Scientist: The target is a DUF2141 domain-containing protein from Bacteroidota: MKNKLIYLLASPLILLCSELSAQSSLTVNLNNLKTDTGFVEIGLFNKAKGFLKENHHFRKKRVKVTKKKMSYTFTDIPNGDYAIAVYHDENANGITDKNFWGIPQERYGFSNNFRPKLSAPTFEQVKFFIKGDEDIYISLI

The starting nanobody, numbered sequentially along its chain, is: QLQLVESGGGLVQAGGSMRLSCAASRNIGLYTMGWHRQAPGKQRELVAKIFLWTERYADSVKGRFTISRDNTKNTVYLQMNSLKVEDTAVYYCAAQNPETGEEYWGQGTQVTVSS

Folding the sequences together gives this model.
Amino acid sequence: MKNKLIYLLASPLILLCSELSAQSSLTVNLNNLKTDTGFVEIGLFNKAKGFLKENHHFRKKRVKVTKKKMSYTFTDIPNGDYAIAVYHDENANGITDKNFWGIPQERYGFSNNFRPKLSAPTFEQVKFFIKGDEDIYISLI
Amino acid sequence: QLQLVESGGGLVQAGGSMRLSCAASRNIGLYTMGWHRQAPGKQRELVAKIFLWTERYADSVKGRFTISRDNTKNTVYLQMNSLKVEDTAVYYCAAQNPETGEEYWGQGTQVTVSS
């Protein structure tokens, strides 16, 4: 009785610990930013429907830029397929109600360092699978 | 080479709504798309722009106007709500290649808001 009770209690605890350790961290490492000013917008998407659309992010983060290389870590990421899109908003604080149309090059990047030509990528072209802690590297263009 | 054609302008009463469309002659998914306006006797000004999922608005239209796009139709929209007389202008669709800076402009569509 006592030994069987101990094994039964241990089994549920082992399963609970396994479930708690299933959450992962995703570190997004960015390089080739044009300047060390402004903000980076990081969009993390987990499905093809709504990919690259406002309010369809699984997670979104706006990070102040202080160096031309930077990292940001998302925590508590479930296992699964994801895609990342990033752009560098170099002049966020200088925008007025007049002609902002003069910003000629905002650098951007996608997971897998996908280099689109004429159209934005699909989720399938840039998706990657997360199982456990992961580092990804995106070079902005 | 990229051609932009605006439509949807016209006369509307203050407090009303209007939707502008901008049809592009080719894929615009990696262009920065924008709406500008020029009221009589004033300089042309940016109203809204969109690049990927990021939207920006002039302070005078925040909360009232929404820019959007449908890449399957190569079309950009401007939904204008709670219109005011001061929104009266010629509205231009514009595109900029973010890598080269090259700009393309439509011919404009008149929006007139009456009291």
């Amino acid at each position: 009785m006592k030994n069987k009770l101990i094994y039964l209690l241990a089994s549920p605890l082992i399963l609970l610990c396994s479930e708690l350790s299933a959450q992962s961290s995703l570190t997004v490492n960015l390089n080739n930013l044009k300047t060390d000013t402004g903000f980076v917008e990081i969009g993390l998407f987990n499905k093809a429907k709504g990919f690259l659309k406002e309010n369809h992010h699984f997670r979104k983060k706006r990070v102040k830029v202080t160096k031309k290389k930077m990292s940001y870590t998302f925590t508590d990421i479930p296992n699964g397929d994801y895609a990342i899109a990033v752009y560098h908003d170099e002049n966020a604080n200088g925008i007025t109600d007049k002609n902002f149309w003069g910003i000629p090059q905002e650098r951007y990047g996608f997971s897998n360092n996908f280099r689109p030509k004429l159209s934005a990528p699909t989720f399938e072209q840039v998706k990657f699978f997360i199982k456990g802690d992961e580092d990804i590297y995106i070079s902005l263009i | 080479q990229l051609q932009l054609v605006e439509s949807g302008g016209g006369l509307v009463q203050a407090g009303g709504s209007m939707r502008l469309s901008c049809a592009a002659s080719r894929n615009i998914g990696l262009y920065t798309m924008g709406w500008h306006r020029q009221a009589p006797g004033k300089q042309r000004e940016l109203v809204a722009k969109i690049f990927l999922w990021t939207e920006r608005y002039a302070d005078s239209v925040k909360g009232r106007f929404t820019i959007s796009r449908d890449n399957t139709k190569n079309t950009v929209y401007l939904q204008m709500n709670s219109l005011k007389v001061e929104d009266t202008a010629v509205y231009y669709c514009a595109a900029q290649n973010p890598e080269t800076g090259e700009e393309y402009w439509g011919q404009g569509t008149q929006v007139t808001v009456s009291s």

Colleague: Every structure and outcome we discuss is computed rather than measured.

Scientist: What happens in the first trial, with Asn27Asp+Trp53Asn in the binder's CDR1 and CDR2?

Colleague: The starting design cannot be placed reliably on the target, so neither original residue has assignable contacts. The variant is predicted to bind more weakly and is dropped. Its placement is also uncertain, leaving the decline unexplained.

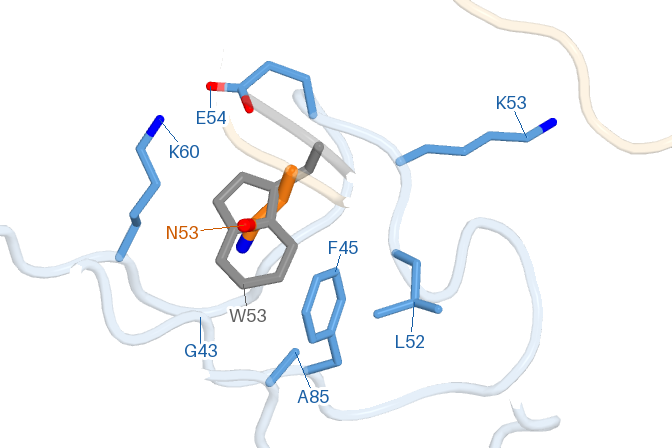
Trp53Asn, with the old side chain in gray, the new one in orange, and target residues including Phe45, Leu52 and Lys60 in blue. Here and below, any dashes link polar atoms that lie close in one sampled model; the text follows the consensus of the predictions, so the two can differ.

Scientist: What about Gln96Leu, in CDR3?

Colleague: The glutamine's partners are likewise unknown. The mutation is predicted to be neutral, so the starting design stays. Leucine rests against the target's Trp101, but that hydrophobic contact apparently brings little net gain.

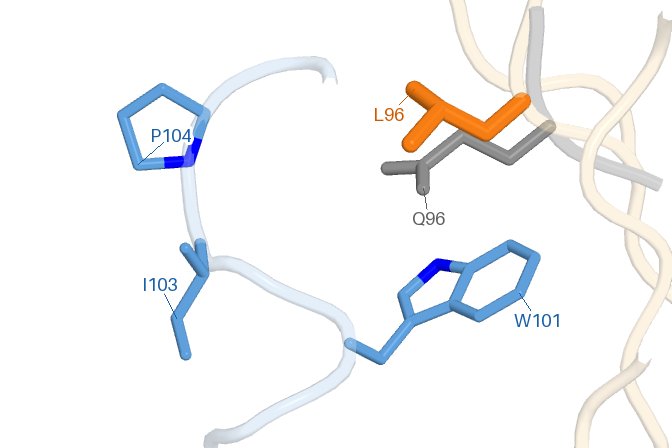
Gln96Leu, with target residues Trp101, Ile103 and Pro104.

Scientist: And Trp53Thr+Gly101Phe, in CDR2 and CDR3?

Colleague: Again, there are no trustworthy starting contacts. This pair underperforms in silico and is set aside. No dependable binding arrangement emerges to suggest why.

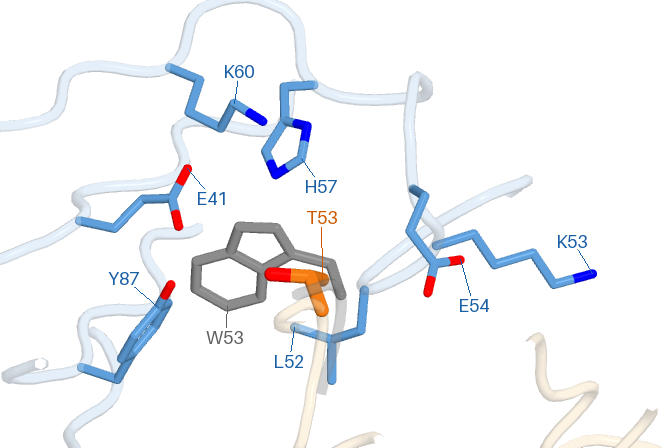
Trp53Thr, with target residues including Glu41, Leu52, Lys60 and Tyr87.

Scientist: How does Trp53Phe+Glu55Thr fare?

Colleague: Both residues sit in CDR2, with no established partners. The variant is predicted to bind more tightly and becomes the best design so far. Binder Phe53 nestles among the target's Glu41, Ile42, Gly43, Phe45, Leu52, Lys60 and Ala85, mostly strand residues, while binder Thr55 grazes target Glu54. A phenyl ring may fit this pocket better than the larger indole, and removing a negative charge near Glu54 could help too. Their contributions cannot be separated.

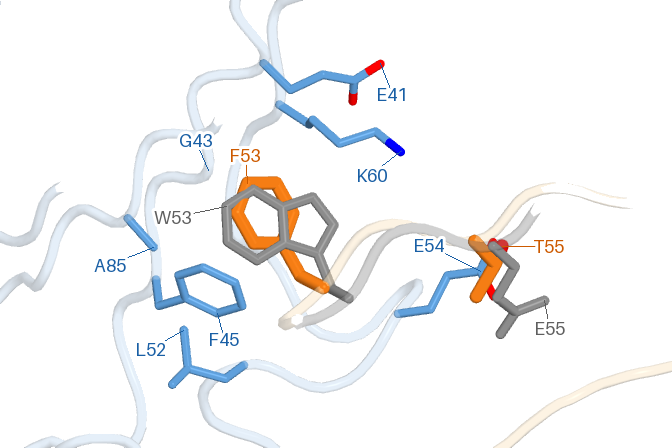
Trp53Phe+Glu55Thr, with target residues including Gly43, Phe45, Leu52, Glu54 and Ala85.

Scientist: From that design, what does Leu52Tyr+Phe53Leu do?

Colleague: The binder's Leu52 lies against target Phe110, and its Phe53 occupies that pocket. The pair is predicted to be strongly deleterious and is discarded. The binder no longer has a clear placement. Tyrosine may be too bulky, or leucine may fill the pocket less well than a flat ring.

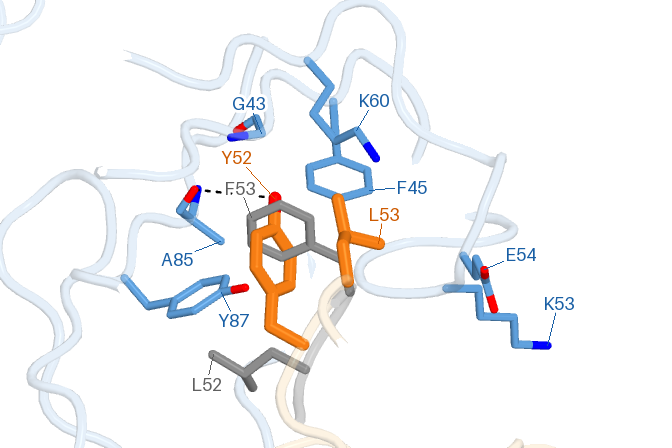
Leu52Tyr+Phe53Leu, with target residues including Gly43, Phe45, Ala85 and Tyr87.

Scientist: What comes of Phe53Trp+Gln96Glu?

Colleague: Beforehand, binder Phe53 is in its pocket and Gln96 contacts target Trp101. Predicted binding is far weaker, so neither mutation stays. The new contacts are uncertain, but tryptophan might crowd the pocket, and glutamate might bring an uncompensated charge into the interface.

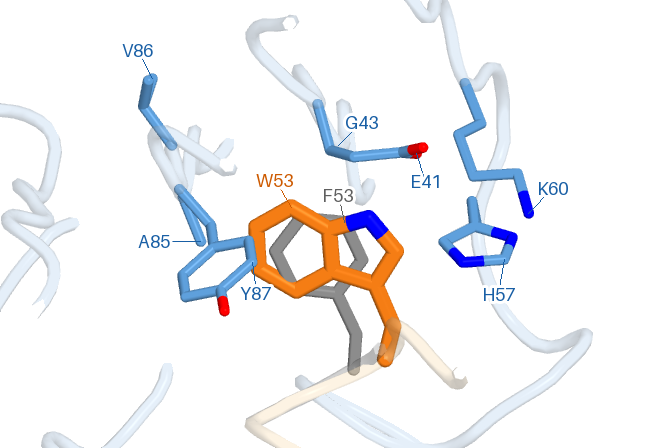
Phe53Trp, with target residues including Glu41, Gly43, Lys60 and Tyr87.

Scientist: And Phe53Leu+Ala94Tyr?

Colleague: This changes the pocket residue together with a CDR3 alanine that touches target Trp101. It underperforms by a wide margin in silico and is dropped. Without a reliable model of the complex, I can only suggest that the pocket loses its aromatic partner, that tyrosine overfills the alanine's space, or both.

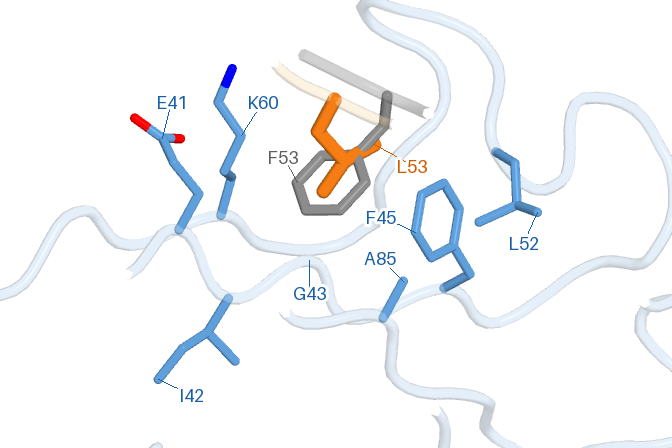
Phe53Leu, with target residues including Ile42, Phe45, Leu52 and Ala85.

Scientist: What about Leu52Asp+Thr54Trp, on either side of the binder's Phe53?

Colleague: The leucine meets target Phe110, and the threonine meets target Tyr87. The variant is predicted to bind much more weakly and is not kept. Where it sits is unclear. Burying aspartate against an aromatic ring could be costly, as could forcing tryptophan into a threonine's place.

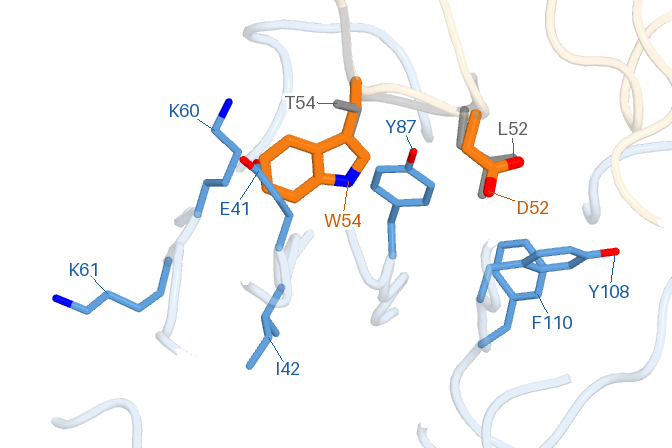
Leu52Asp+Thr54Trp, superimposed on the earlier design's pose, with target residues including Tyr87, Tyr108 and Phe110.

Scientist: How does Leu30Ser+Leu52Trp compare?

Colleague: Binder Leu30, in CDR1, leans on the target's loop residues Pro116, Ser119 and Ala120, while binder Leu52 contacts target Phe110. These mutations are predicted to be highly deleterious, so both leucines remain. No convincing complex results. Serine may give up hydrophobic packing, and tryptophan may be too large for its site.

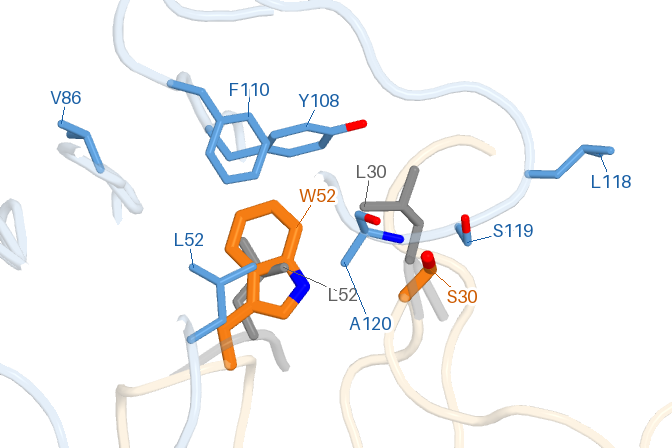
Leu30Ser+Leu52Trp, with target residues including Phe110, Ser119 and Ala120.

Scientist: What does Gln96Arg do?

Colleague: The glutamine rests on target Trp101. With arginine, the design outperforms in silico, and the mutation is carried forward. Arg96 lies against the target's Trp101 and Gly102 and hydrogen-bonds to the backbone of both. This single mutation accounts for the gain, probably because arginine's long side chain brings hydrogen-bond donors within reach of backbone carbonyls.

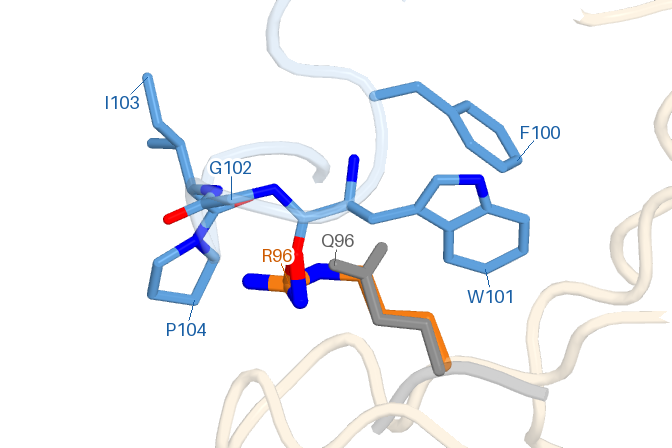
Gln96Arg, with target residues including Trp101, Gly102 and Pro104.

Scientist: And Thr55Arg+Arg56Phe, in CDR2?

Colleague: Binder Thr55 touches target Glu54. Binder Arg56 forms a salt bridge with target Asp89, although it also lies near the target's positively charged Arg62. The pair is predicted to bind far more weakly and is rejected. The new Arg55 contacts Glu54 without a salt bridge, and Phe56 meets target Gly94 but cannot pair with Asp89. Hydrogen bonds also vanish from binder Phe53 to target Leu52 and from binder Arg96 to target Trp101. Losing these polar links plausibly explains the decline.

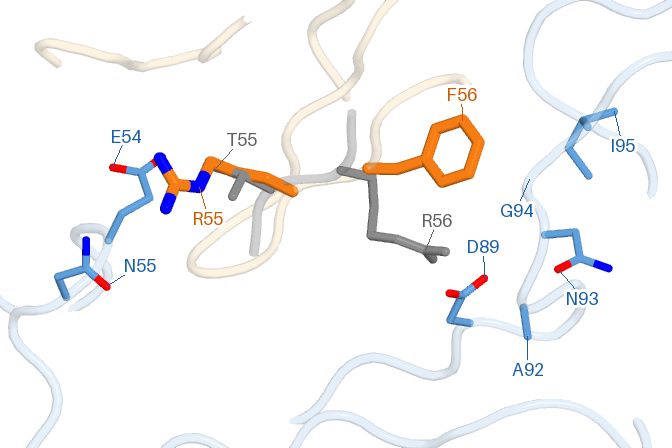
Thr55Arg+Arg56Phe, with target residues including Glu54, Asp89 and Gly94.

Scientist: What happens with Thr32Leu+Glu99Arg?

Colleague: Thr32, in CDR1, contacts target Trp101, and Glu99, in CDR3, hydrogen-bonds to target Tyr108. The combination is predicted to be strongly beneficial and becomes the best design so far. Leu32 offers Trp101 a larger hydrophobic surface. Arg99 lies along the target's Tyr108 and Ile141 and makes a backbone hydrogen bond to its Gln105. Elsewhere, binder Arg96 gains contact with target Pro104, while binder Lys49 loses a salt bridge to target Glu106. Better packing may outweigh that loss, though neither mutation can be credited alone.

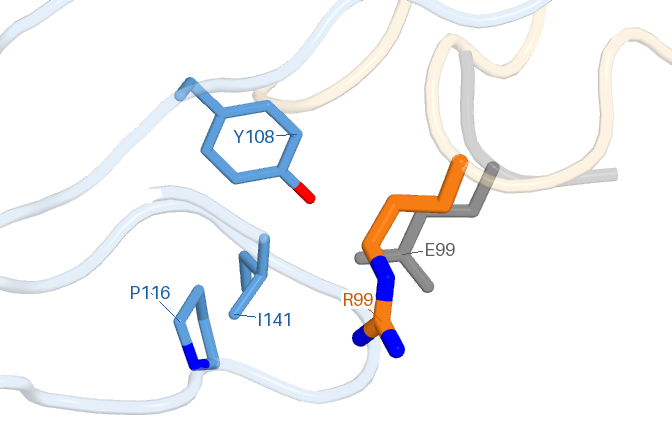
Glu99Arg, with target residues Tyr108, Pro116 and Ile141.

Scientist: How about Phe51His+Thr100Asn?

Colleague: Phe51, in CDR2, sits against the target's Tyr87 and Tyr108, and Thr100, in CDR3, has a backbone hydrogen bond to target Gln105. In silico, the variant underperforms badly, and it is discarded. Histidine keeps only Tyr87, and asparagine merely brushes Gln105. Binder Leu52 picks up target Tyr108, but the binder loses Leu46's contact with target Phe100, Lys49's salt bridge with target Asp89, and Phe53's backbone hydrogen bond with target Leu52. A smaller, more polar ring and an altered CDR3 contact may together unsettle the wider interface.

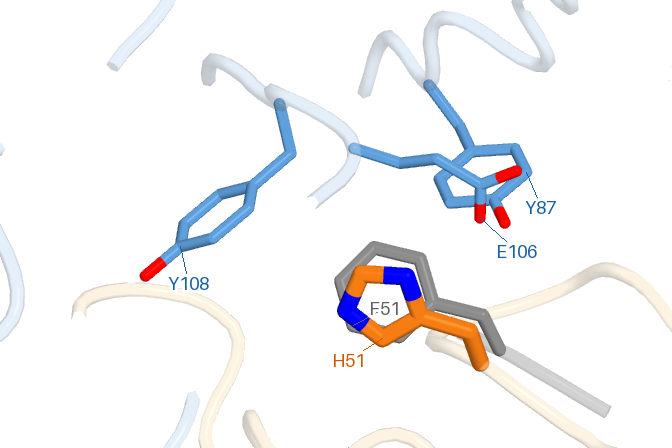
Phe51His, with target residues Tyr87, Glu106 and Tyr108.

Scientist: What follows from Arg96Gln+Arg99Leu?

Colleague: Binder Arg96 now hydrogen-bonds to the target backbone at Trp101 and Ile103 and rests against Trp101 and Pro104. Binder Arg99 engages target Gln105, Tyr108 and Ile141. Much weaker binding is predicted, so both arginines stay. Gln96 retains only the Trp101 packing, while Leu99 keeps Gln105 and Tyr108 but loses Ile141. The missing hydrogen bonds probably matter, consistent with the Gln96Arg trial, though position 99 may contribute too.

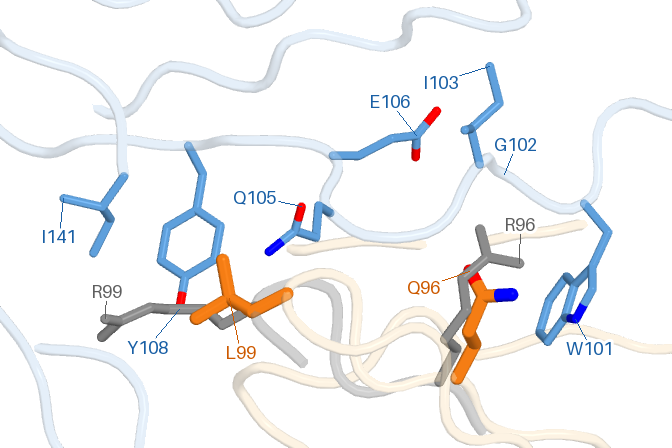
Arg96Gln+Arg99Leu, with target residues including Trp101, Ile103, Tyr108 and Ile141.

Scientist: And Arg96Glu by itself?

Colleague: The arginine starts with those same links to target Trp101, Ile103 and Pro104. Reversing its charge is predicted to be deleterious, and the mutation is not adopted. Glutamate makes only glancing contact with Pro104. The likely reason is that its carboxylate cannot donate hydrogen bonds to the target's backbone carbonyls.

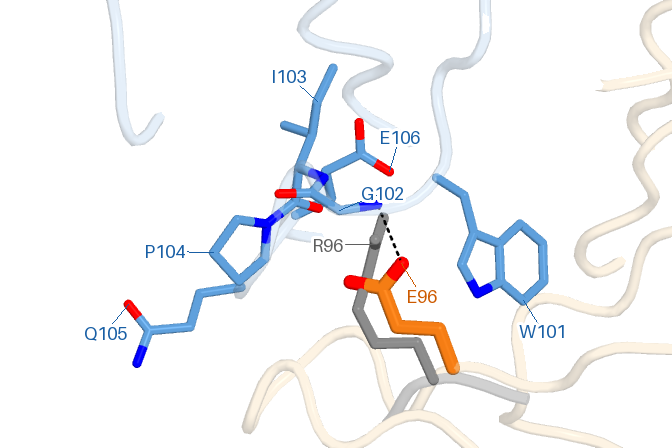
Arg96Glu, with target residues including Trp101, Ile103 and Pro104.

Scientist: Which design is best overall?

Colleague: The one carrying Thr32Leu+Trp53Phe+Glu55Thr+Gln96Arg+Glu99Arg. It is predicted to bind far more tightly than the starting nanobody, with a confidently modelled interface. Its sequence is: QLQLVESGGGLVQAGGSMRLSCAASRNIGLYLMGWHRQAPGKQRELVAKIFLFTTRYADSVKGRFTISRDNTKNTVYLQMNSLKVEDTAVYYCAARNPRTGEEYWGQGTQVTVSS

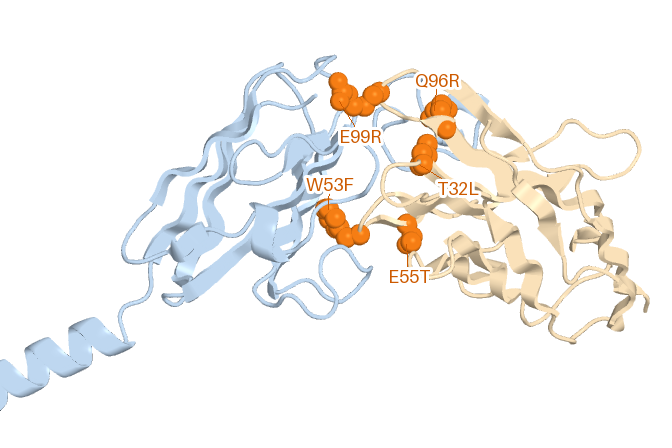
The whole final complex, with the target in pale blue, the binder in pale orange, and side chains that differ from the start as orange spheres.

Scientist: So what does this target want from a binder?

Colleague: The predictions favor well-fitted hydrophobic side chains in CDR2: phenylalanine at 53 for the pocket around target Gly43, Phe45 and Ala85, phenylalanine at 51 against target Tyr87 and Tyr108, and leucine at 52 against target Phe110. Binder Leu30 extends that packing toward target Pro116. The target's helical Trp101 is another focus, surrounded by binder residues including Leu32, Ala94 and the framework's His36 and Leu46.

They also favor arginine at binder position 96 to hydrogen-bond with the target backbone, arginine at 99 along target Tyr108 and Ile141, and positive charges at 49 and 56 to pair with target Asp89. The evidence is cleanest at 96, since the other preferences rest on paired mutations or modelled contacts alone.

The predictions argue against glutamate at 96 and, more tentatively, against large aromatics at 52, 54 or 94, small polar or acidic replacements for the leucines at 30 and 52, and giving up the phenyl rings at 51 and 53 or the salt bridge at 56.